Interviewer: The target is an RNA polymerase alpha subunit C-terminal domain-containing protein from Eubacteriales: METYIKDLNLSAEVKAALSWTLQITKVSELEGLNYLTFANKCPKNCNALAIADELNALGYLYPPENEISVNDVPMSKRLQNVLMRNNILYLSQLSTHPKEEILKFRNMGENTMPELDSICEKYGIQIRSLASIKEAFDSCHFPATLHTIFFQNNIFCMDDFKHKNAHDLYAICQRDYALTMKTYYTLKKNGVMFEDWEDKYLFEILPKKKTSLIWQKYEISTVPQLPACNKQQLEEIISAFSELSEFIKL

The starting nanobody is: EVQLVESGGGVVQPGGSLRLSCAASGFTFRHYFMYWYRQAAGIERELIASIIPNGTMTYADSVKGRFTISRDNSENTMYLQMNSLRAEDTGLYYCVKANRPGPNPASPSDVWGQGTLVTVSS

Co-folded model of the target and the binder:
Amino acid sequence: METYIKDLNLSAEVKAALSWTLQITKVSELEGLNYLTFANKCPKNCNALAIADELNALGYLYPPENEISVNDVPMSKRLQNVLMRNNILYLSQLSTHPKEEILKFRNMGENTMPELDSICEKYGIQIRSLASIKEAFDSCHFPATLHTIFFQNNIFCMDDFKHKNAHDLYAICQRDYALTMKTYYTLKKNGVMFEDWEDKYLFEILPKKKTSLIWQKYEISTVPQLPACNKQQLEEIISAFSELSEFIKL
Amino acid sequence: EVQLVESGGGVVQPGGSLRLSCAASGFTFRHYFMYWYRQAAGIERELIASIIPNGTMTYADSVKGRFTISRDNSENTMYLQMNSLRAEDTGLYYCVKANRPGPNPASPSDVWGQGTLVTVSS
């Protein structure tokens, strides 16, 4: 039996925020969330702490374990207000925001940013910038949107790919096959080596006609690209291109 | 480290009373769903009572009106007041911290105390 947000003893404001702003109408949609992940889902016009506290009071949301709450860190009231207004409840959330975004917080400025930098240094929190990612990947000429995607996936330099494989890159690129392949070949041209990647082209395995057909339908040309395909595509590929069956695990 | 230490168990006559305590440490006690479970010999563990952060309490039908769960968030302690005890109340009583929110049965992966034994016998 489903328990619905509308049936809970919550304030009208919290019910409206959950249902309309956050698109959460069932208690089951809270599963796996905590105060930190919930705050990361909340836009600025949503008071994440107030909503989380009402849910916690009913037993439907827990604080994260092993996190440092902003409220437990000595800081000026001004800085605390800046962070809370932006739903930064825990210090670790600072690492998930590019420095360029933090500098745009209302009332973040010459007096508060140095204070925040000092706190981050004391607690071992690293604030990274999109500009530094652009610099680290300058030879690749990636679009700004890809630098944002890298930031979101903790990719800050080329060395961060040395423990990544084809499945990891596909996930990083938001399961966008064309973006994944373009990114892969650009990184490879610039000397990046991926873990468990084989440099085998499909024309080395398939007859030319089949190589052309698989490219036309799935836009793949190498063995490392096969893990980027979904289960239905892999089943189709095994059926039509049996020479590839040994490289595909369902 | 999360720790739950039960106390207050013992031997009591039918119709008697006992008060169990569960001292909690290593987590923000006030934010968590807490349970009392019991296990009689040869029987699976049974949910007896639960208490959520706002103080709302639930009870198994077998103990309603006789047992009272409570929590003292300032002392990080949960209690079970057991009145009008019966022979079938005999068992090992566990304090449990729910690791997942919501009204779910406790699982082996939740945090369980070592238990305190209650024996009701004449």
């Amino acid at each position: 039996m489903e328990t619905y947000i509308k049936d809970l003893n919550l304030s009208a404001e919290v019910k409206a925020a959950l249902s309309w702003t956050l698109q959460i109408t069932k208690v089951s949609e809270l599963e796996g969330l905590n105060y930190l992940t919930f705050a990361n889902k909340c836009p600025k016009n949503c008071n994440a702490l107030a909503i989380a506290d009402e849910l916690n009071a009913l037993g439907y949301l827990y604080p994260p374990e092993n996190e440092i709450s902003v409220n437990d860190v000595p800081m000026s009231k001004r800085l605390q207000n800046v962070l809370m207004r932006n739903n930064i409840l825990y210090l670790s959330q600072l690492s998930t925001h590019p420095k360029e975004e933090i500098l745009k917080f209302r009332n973040m400025g010459e007096n508060t940013m140095p204070e925040l930098d000092s706190i981050c240094e004391k607690y071992g929190i690293q604030i990274r910038s999109l500009a530094s990612i652009k610099e680290a990947f300058d030879s690749c000429h990636f679009p700004a949107t890809l630098h944002t995607i890298f930031f979101q996936n903790n990719i800050f330099c080329m060395d961060d790919f040395k423990h990544k494989n084809a499945h990891d890159l596909y996930a990083i690129c938001q399961r966008d096959y064309a973006l994944t392949m373009k990114t892969y070949y650009t990184l490879k041209k610039n000397g990046v080596m991926f873990e468990d990647w084989e440099d085998k082209y499909l024309f080395e395995i398939l007859p030319k006609k089949k190589t052309s057909l698989i490219w036309q339908k799935y836009e793949i040309s190498t063995v490392p690209q096969l893990p980027a395909c979904n289960k239905q595509q892999l089943e189709e590929i095994i059926s039509a291109f049996s020479e590839l069956s040994e490289f595909i695990k369902l | 480290e999360v720790q739950l230490v039960e106390s207050g168990g013992g031997v009591v006559q039918p119709g008697g009373s006992l008060r169990l305590s569960c001292a909690a440490s290593g987590f923000t006690f006030r934010h968590y769903f807490m349970y009392w479970y019991r296990q009689a010999a040869g029987i699976e563990r049974e949910l007896i009572a639960s208490i959520i952060p706002n103080g709302t309490m639930t009870y198994a039908d077998s103990v309603k009106g006789r047992f009272t769960i409570s929590r003292d968030n300032s002392e990080n302690t949960m209690y079970l007041q057991m009145n009008s005890l019966r022979a079938e109340d005999t068992g090992l009583y566990y304090c449990v911290k729910a690791n997942r929110p919501g009204p779910n049965p406790a699982s082996p992966s939740d945090v369980w105390g070592q238990g305190t034994l209650v024996t009701v016998s004449s």

Where do they meet?

Designer: Every structure and outcome here is computed, and none is measured. With each chain numbered sequentially, the site centers on the target's helical N56, A57 and L58 and the following loop, G59 to E65. The binder's CDR1 lies against N56, Y62 and P63, CDR2 meets the helix, and CDR3 follows the loop. The starting design is our reference until a mutant outranks it.

Interviewer: What does P53L do in CDR2?

Designer: Predicted affinity decreases sharply. The binder's proline rests against the target's N56 and A57, while the leucine mutant has no reliable binding geometry. A compact, rigid ring probably fits this helix better than a longer, branched side chain.

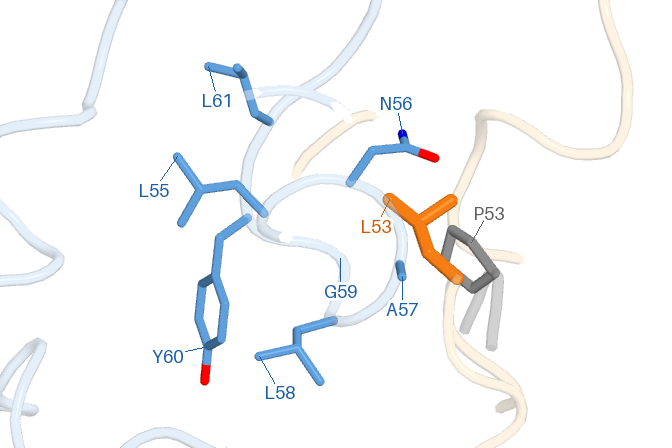
P53L is overlaid on the reference pose beside target residues L55 to L61, with the old side chain gray, the new one orange and the target blue. In every panel, a dashed line is a polar contact in that particular model; the description keeps to bonds found in a majority of the models.

Interviewer: And N54D, next door?

Designer: It is strongly disfavored by the calculation. Asparagine hydrogen-bonds to the backbone of target A57 through both its own backbone and its side chain. With aspartate, the binder cannot be placed confidently. A negative charge may be unwelcome near the carbonyls at the end of a helix.

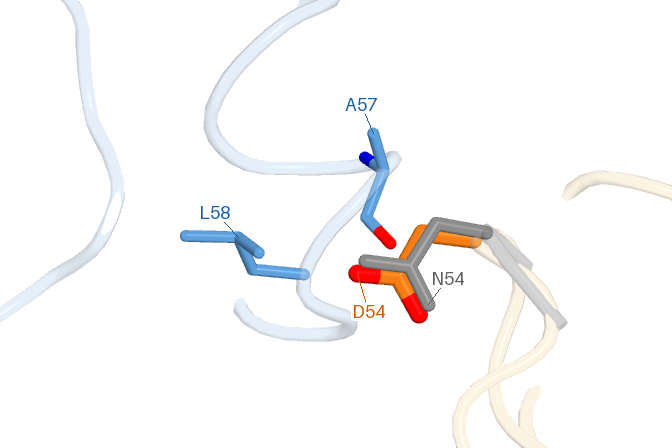
N54D is superimposed on the reference pose near target A57 and L58.

Interviewer: How does N104R in CDR3 fare?

Designer: It is predicted to boost binding and becomes the reference. Asparagine makes no lasting contact, whereas the long, positive arginine forms a salt bridge with target E31. The binder's P103 also settles against target Y60.

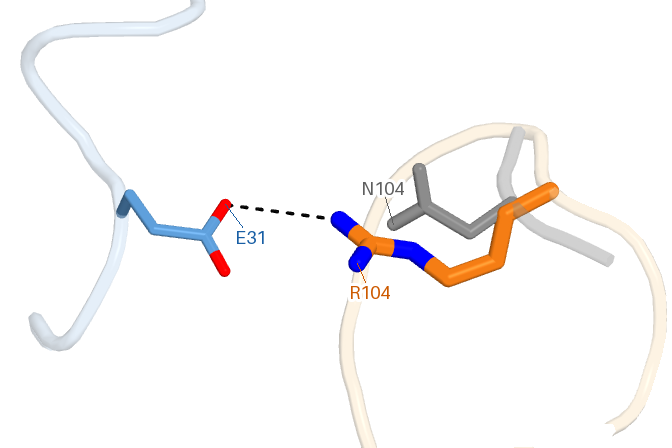
N104R is shown with target E31.

Interviewer: With R104 in place, what about N99Y?

Designer: This mutant is expected to be a much weaker binder. N99 in CDR3 only grazes target Y62, yet tyrosine leaves the docking uncertain. There may be little room for a ring, or asparagine may help shape the loop.

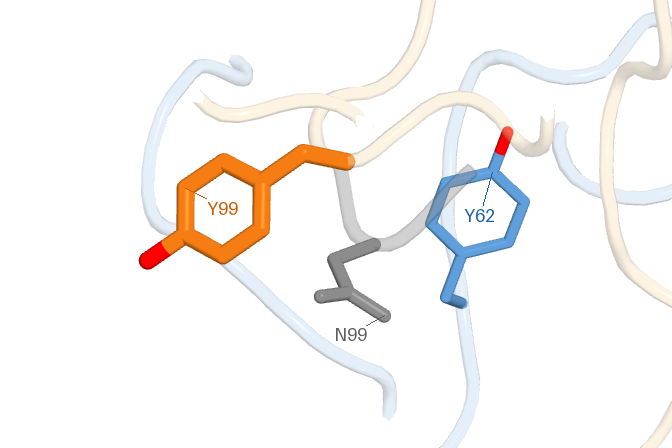
N99Y is shown beside target Y62.

Interviewer: What happens with P101Y?

Designer: Predicted affinity decreases steeply. This CDR3 proline nestles against the target's Y60, L61 and Y62, and no dependable arrangement emerges with tyrosine. The likely cost is losing a small ring that both fits the surface and restrains the backbone.

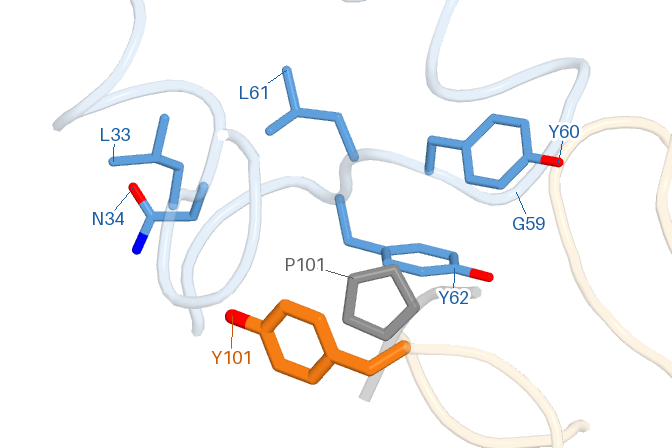
P101Y appears among target L33, N34 and G59 to Y62.

Interviewer: Suppose T28A, N54D and G102P come together?

Designer: The calculation strongly disfavors the combination. In the reference, T28 in CDR1 has no stable contact, N54 bonds to target A57, and G102 makes a backbone-to-backbone hydrogen bond with target G59. The mutant has no convincing placement. Proline lacks a backbone amide hydrogen, which could matter at 102, but N54D is already disfavored alone, so the other replacements cannot be judged.

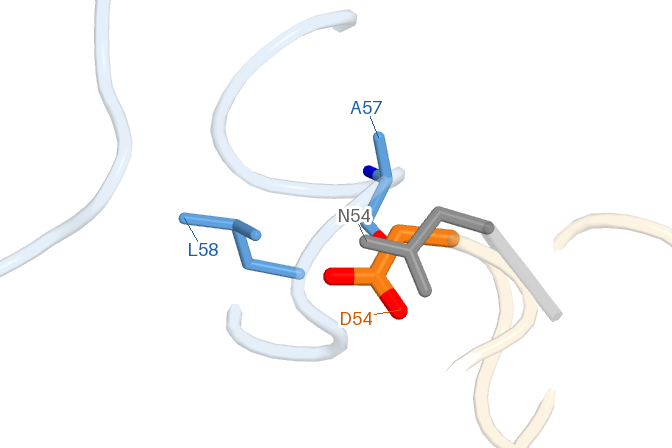
N54D from the combined mutant is laid onto the reference pose near target A57 and L58.

Interviewer: How does R104K compare with the reference?

Designer: It is predicted to diminish binding greatly. Lysine keeps the charge but only brushes target E31, and the salt bridge disappears. A new hydrogen bond from binder Y32 to the backbone of target P63 does not compensate. Arginine's reach and broad guanidinium group seem to matter beyond charge alone.

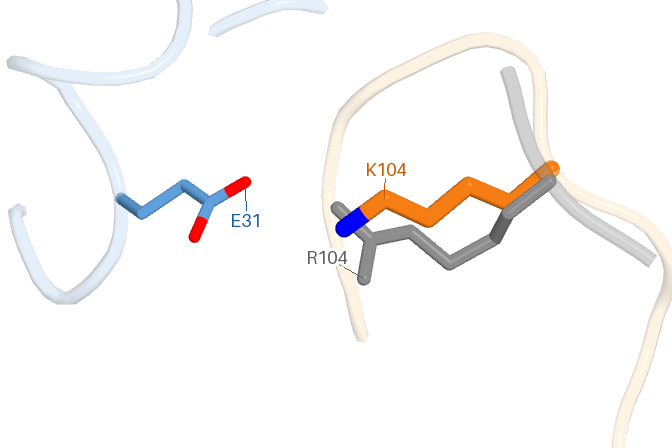
R104K is drawn with target E31.

Interviewer: What about N99W?

Designer: Predicted affinity decreases a great deal. Asparagine's light touch on target Y62 gives way to an unresolved binding mode. Both tyrosine and tryptophan fare badly, which suggests that this position does not accommodate large aromatics.

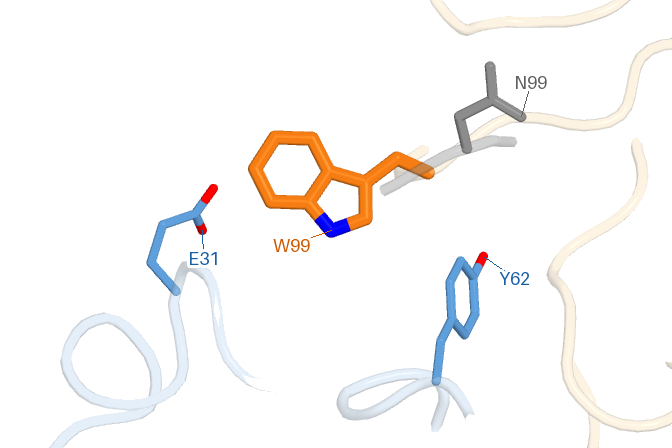
N99W is overlaid on the reference pose with target E31 and Y62.

Interviewer: And H31R, F33W and A98M together?

Designer: That mutant is favored by the calculation, and all three replacements enter the reference. In CDR1, R31 keeps histidine's backbone hydrogen bond to target N56 and its packing against N56 and P63. It adds hydrogen bonds to target Y35 and N56 and a salt bridge with D53. W33 retains the backbone bond to target Y62 and now also presses against G59 and Y62. In CDR3, M98 preserves alanine's backbone bond to Y62, while P103 loses its contact with target Y60. No single replacement can take the credit.

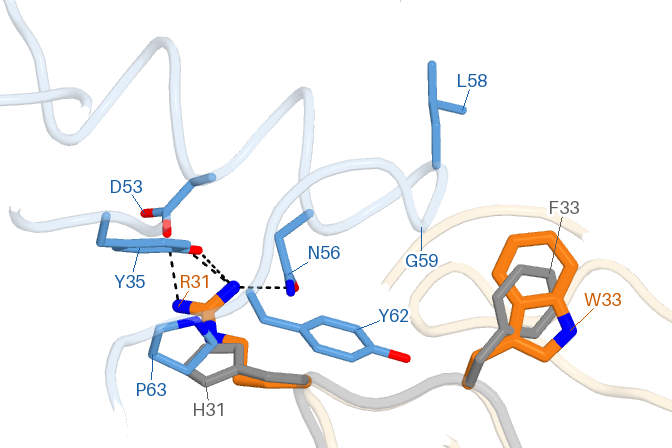
H31R and F33W are shown with target Y35, D53, N56, G59, Y62 and P63.

Interviewer: From there, what do W33I, P53G and R104N do?

Designer: Together they are expected to give a weaker binder, so the reference stands. I33 keeps tryptophan's contacts, but G53 gives up proline's packing and scarcely reaches target A57, and N104 loses the salt bridge to target E31. Those losses are plausible causes, though this mutant does not separate them.

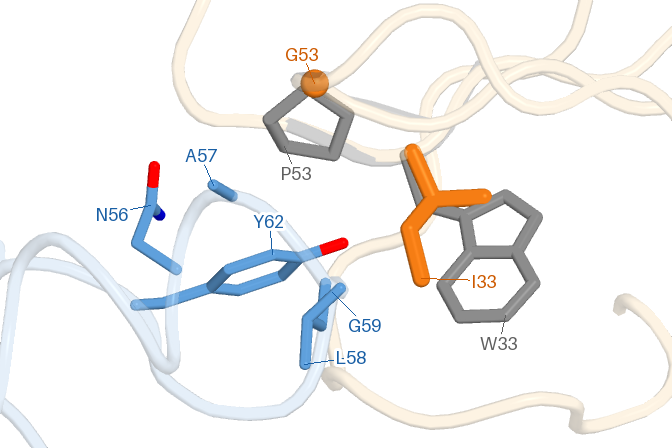
W33I and P53G appear with target N56 to G59 and Y62.

Interviewer: What is the effect of R100S in CDR3?

Designer: It is predicted to diminish binding markedly. R100 makes a backbone hydrogen bond to target Y62, which serine merely skims. The binder's R104 also loses its salt bridge with target E31, so arginine at 100 may help position the surrounding loop.

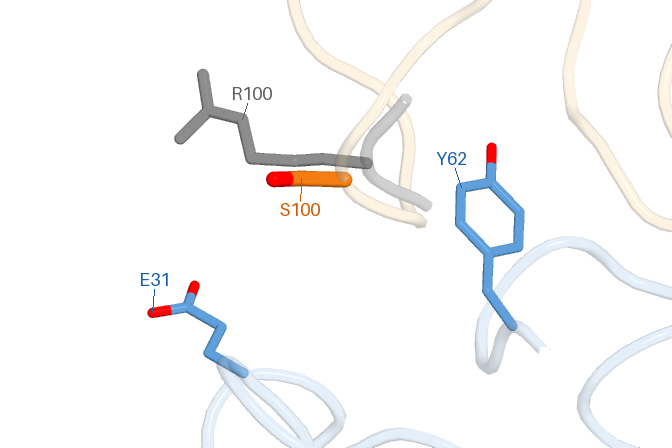
R100S is shown with target E31 and Y62.

Interviewer: And M98V?

Designer: It is heavily disfavored by the calculation. Methionine bonds to target Y62 through its backbone, as alanine does, but the valine mutant finds no trustworthy pose. The contacts do not explain this. Perhaps valine's branching close to the backbone disturbs a conformation that the other two allow.

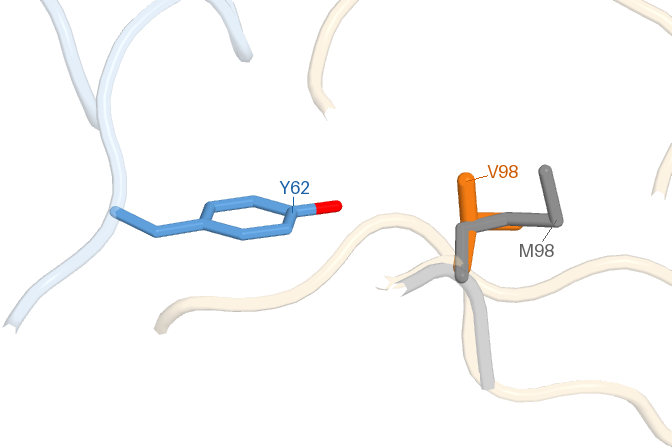
M98V is superimposed on the reference pose beside target Y62.

Interviewer: What does W33I do alone?

Designer: Predicted affinity increases, and this mutant becomes the reference. Like tryptophan, isoleucine lies against target G59 and Y62 and bonds to Y62 through its backbone. The binder's P103 regains contact with target Y60, so the smaller side chain may let CDR3 sit more snugly. This also points to P53G, R104N or both as the burden in the earlier combination.

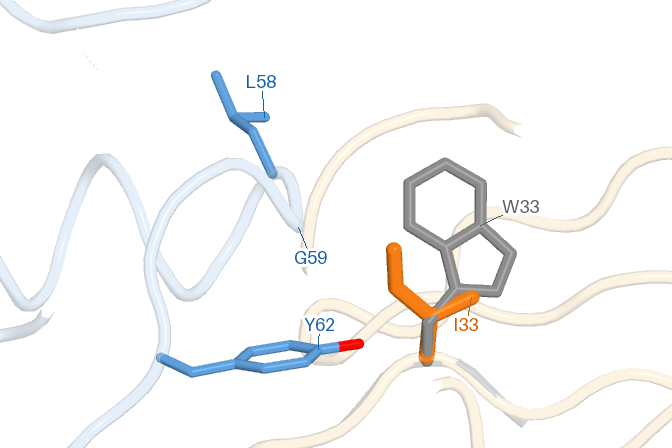
W33I is drawn with target L58, G59 and Y62.

Interviewer: How does N54M fare?

Designer: Predicted affinity is essentially unchanged, and the reference keeps asparagine. Methionine loses the side-chain hydrogen bond to target A57, retains the backbone one, and extends its packing to L58. The amide therefore looks replaceable, which supports charge as the trouble with aspartate.

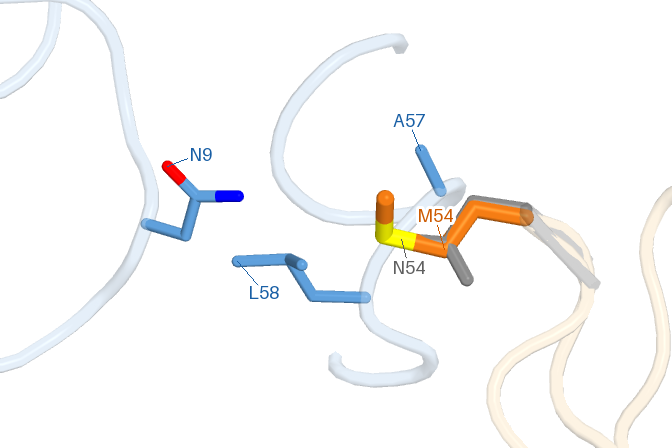
N54M appears with target N9, A57 and L58.

Interviewer: What about R31L, Y32P and P101Q together?

Designer: A far weaker binder is expected. In the reference, R31 has its polar network, Y32 leans on target Y62 and hydrogen-bonds to E65, and P101 covers target Y60 to Y62. The mutant has no well-defined position on the target. Adding a proline to CDR1 and removing one from CDR3 could reshape both loops, but the individual effects are unknown.

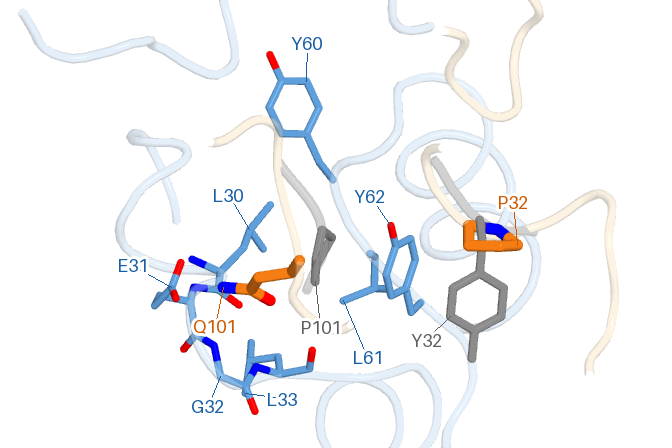
P101Q and Y32P are overlaid on the reference pose with target L30 to L33 and Y60 to Y62.

Interviewer: And R31Y?

Designer: The calculation rates it about equal, so arginine stays. Tyrosine keeps the backbone bond to target N56 and the packing against N56 and P63, but loses the side-chain hydrogen bonds and the salt bridge with D53. The shared contacts may thus matter more than arginine's polar network.

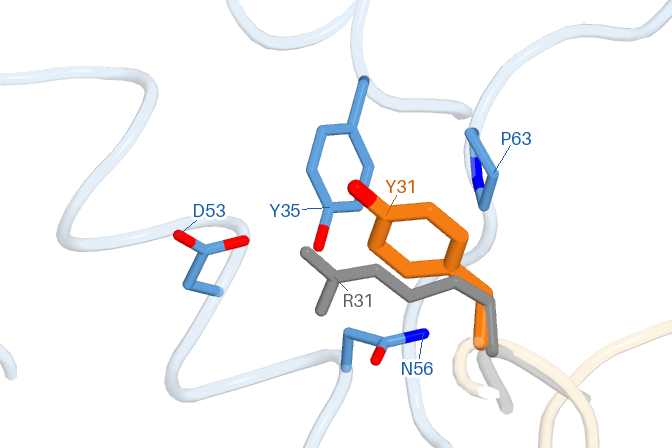
R31Y is shown with target Y35, D53, N56 and P63.

Interviewer: Which design ranks highest overall?

Designer: The one carrying H31R, F33I, A98M and N104R relative to the start. It is expected to be a much stronger binder than the starting nanobody, and its interface is modelled with confidence. Its sequence is: EVQLVESGGGVVQPGGSLRLSCAASGFTFRRYIMYWYRQAAGIERELIASIIPNGTMTYADSVKGRFTISRDNSENTMYLQMNSLRAEDTGLYYCVKMNRPGPRPASPSDVWGQGTLVTVSS

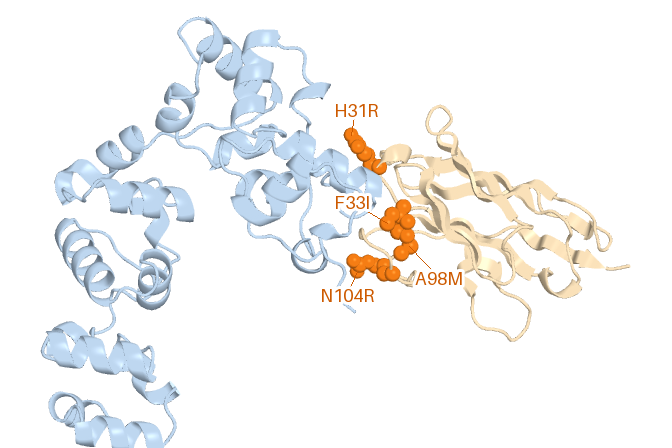
The final complex shows the target in pale blue and the binder in pale orange, with side chains that differ from the start as orange spheres.

Interviewer: So what does this target want from a binder?

Designer: The predictions favor close packing and backbone hydrogen bonds along the target's N56 to P63, with charged contacts alongside. On the helix, that means the binder's hydrophobic I52, proline at 53, and a neutral asparagine or methionine at 54. Along the loop, it means Y32, isoleucine rather than tryptophan at 33, methionine rather than valine at 98, and the compact P101, G102 and P103 stretch. Arginine is favored at both 100 and 104, each pairing with target E31 in the final model, while 31 accepts arginine or tyrosine. The calculations argue against leucine at 53, aspartate at 54, large aromatics at 99, tyrosine at 101, serine at 100, and treating lysine as a substitute for arginine at 104.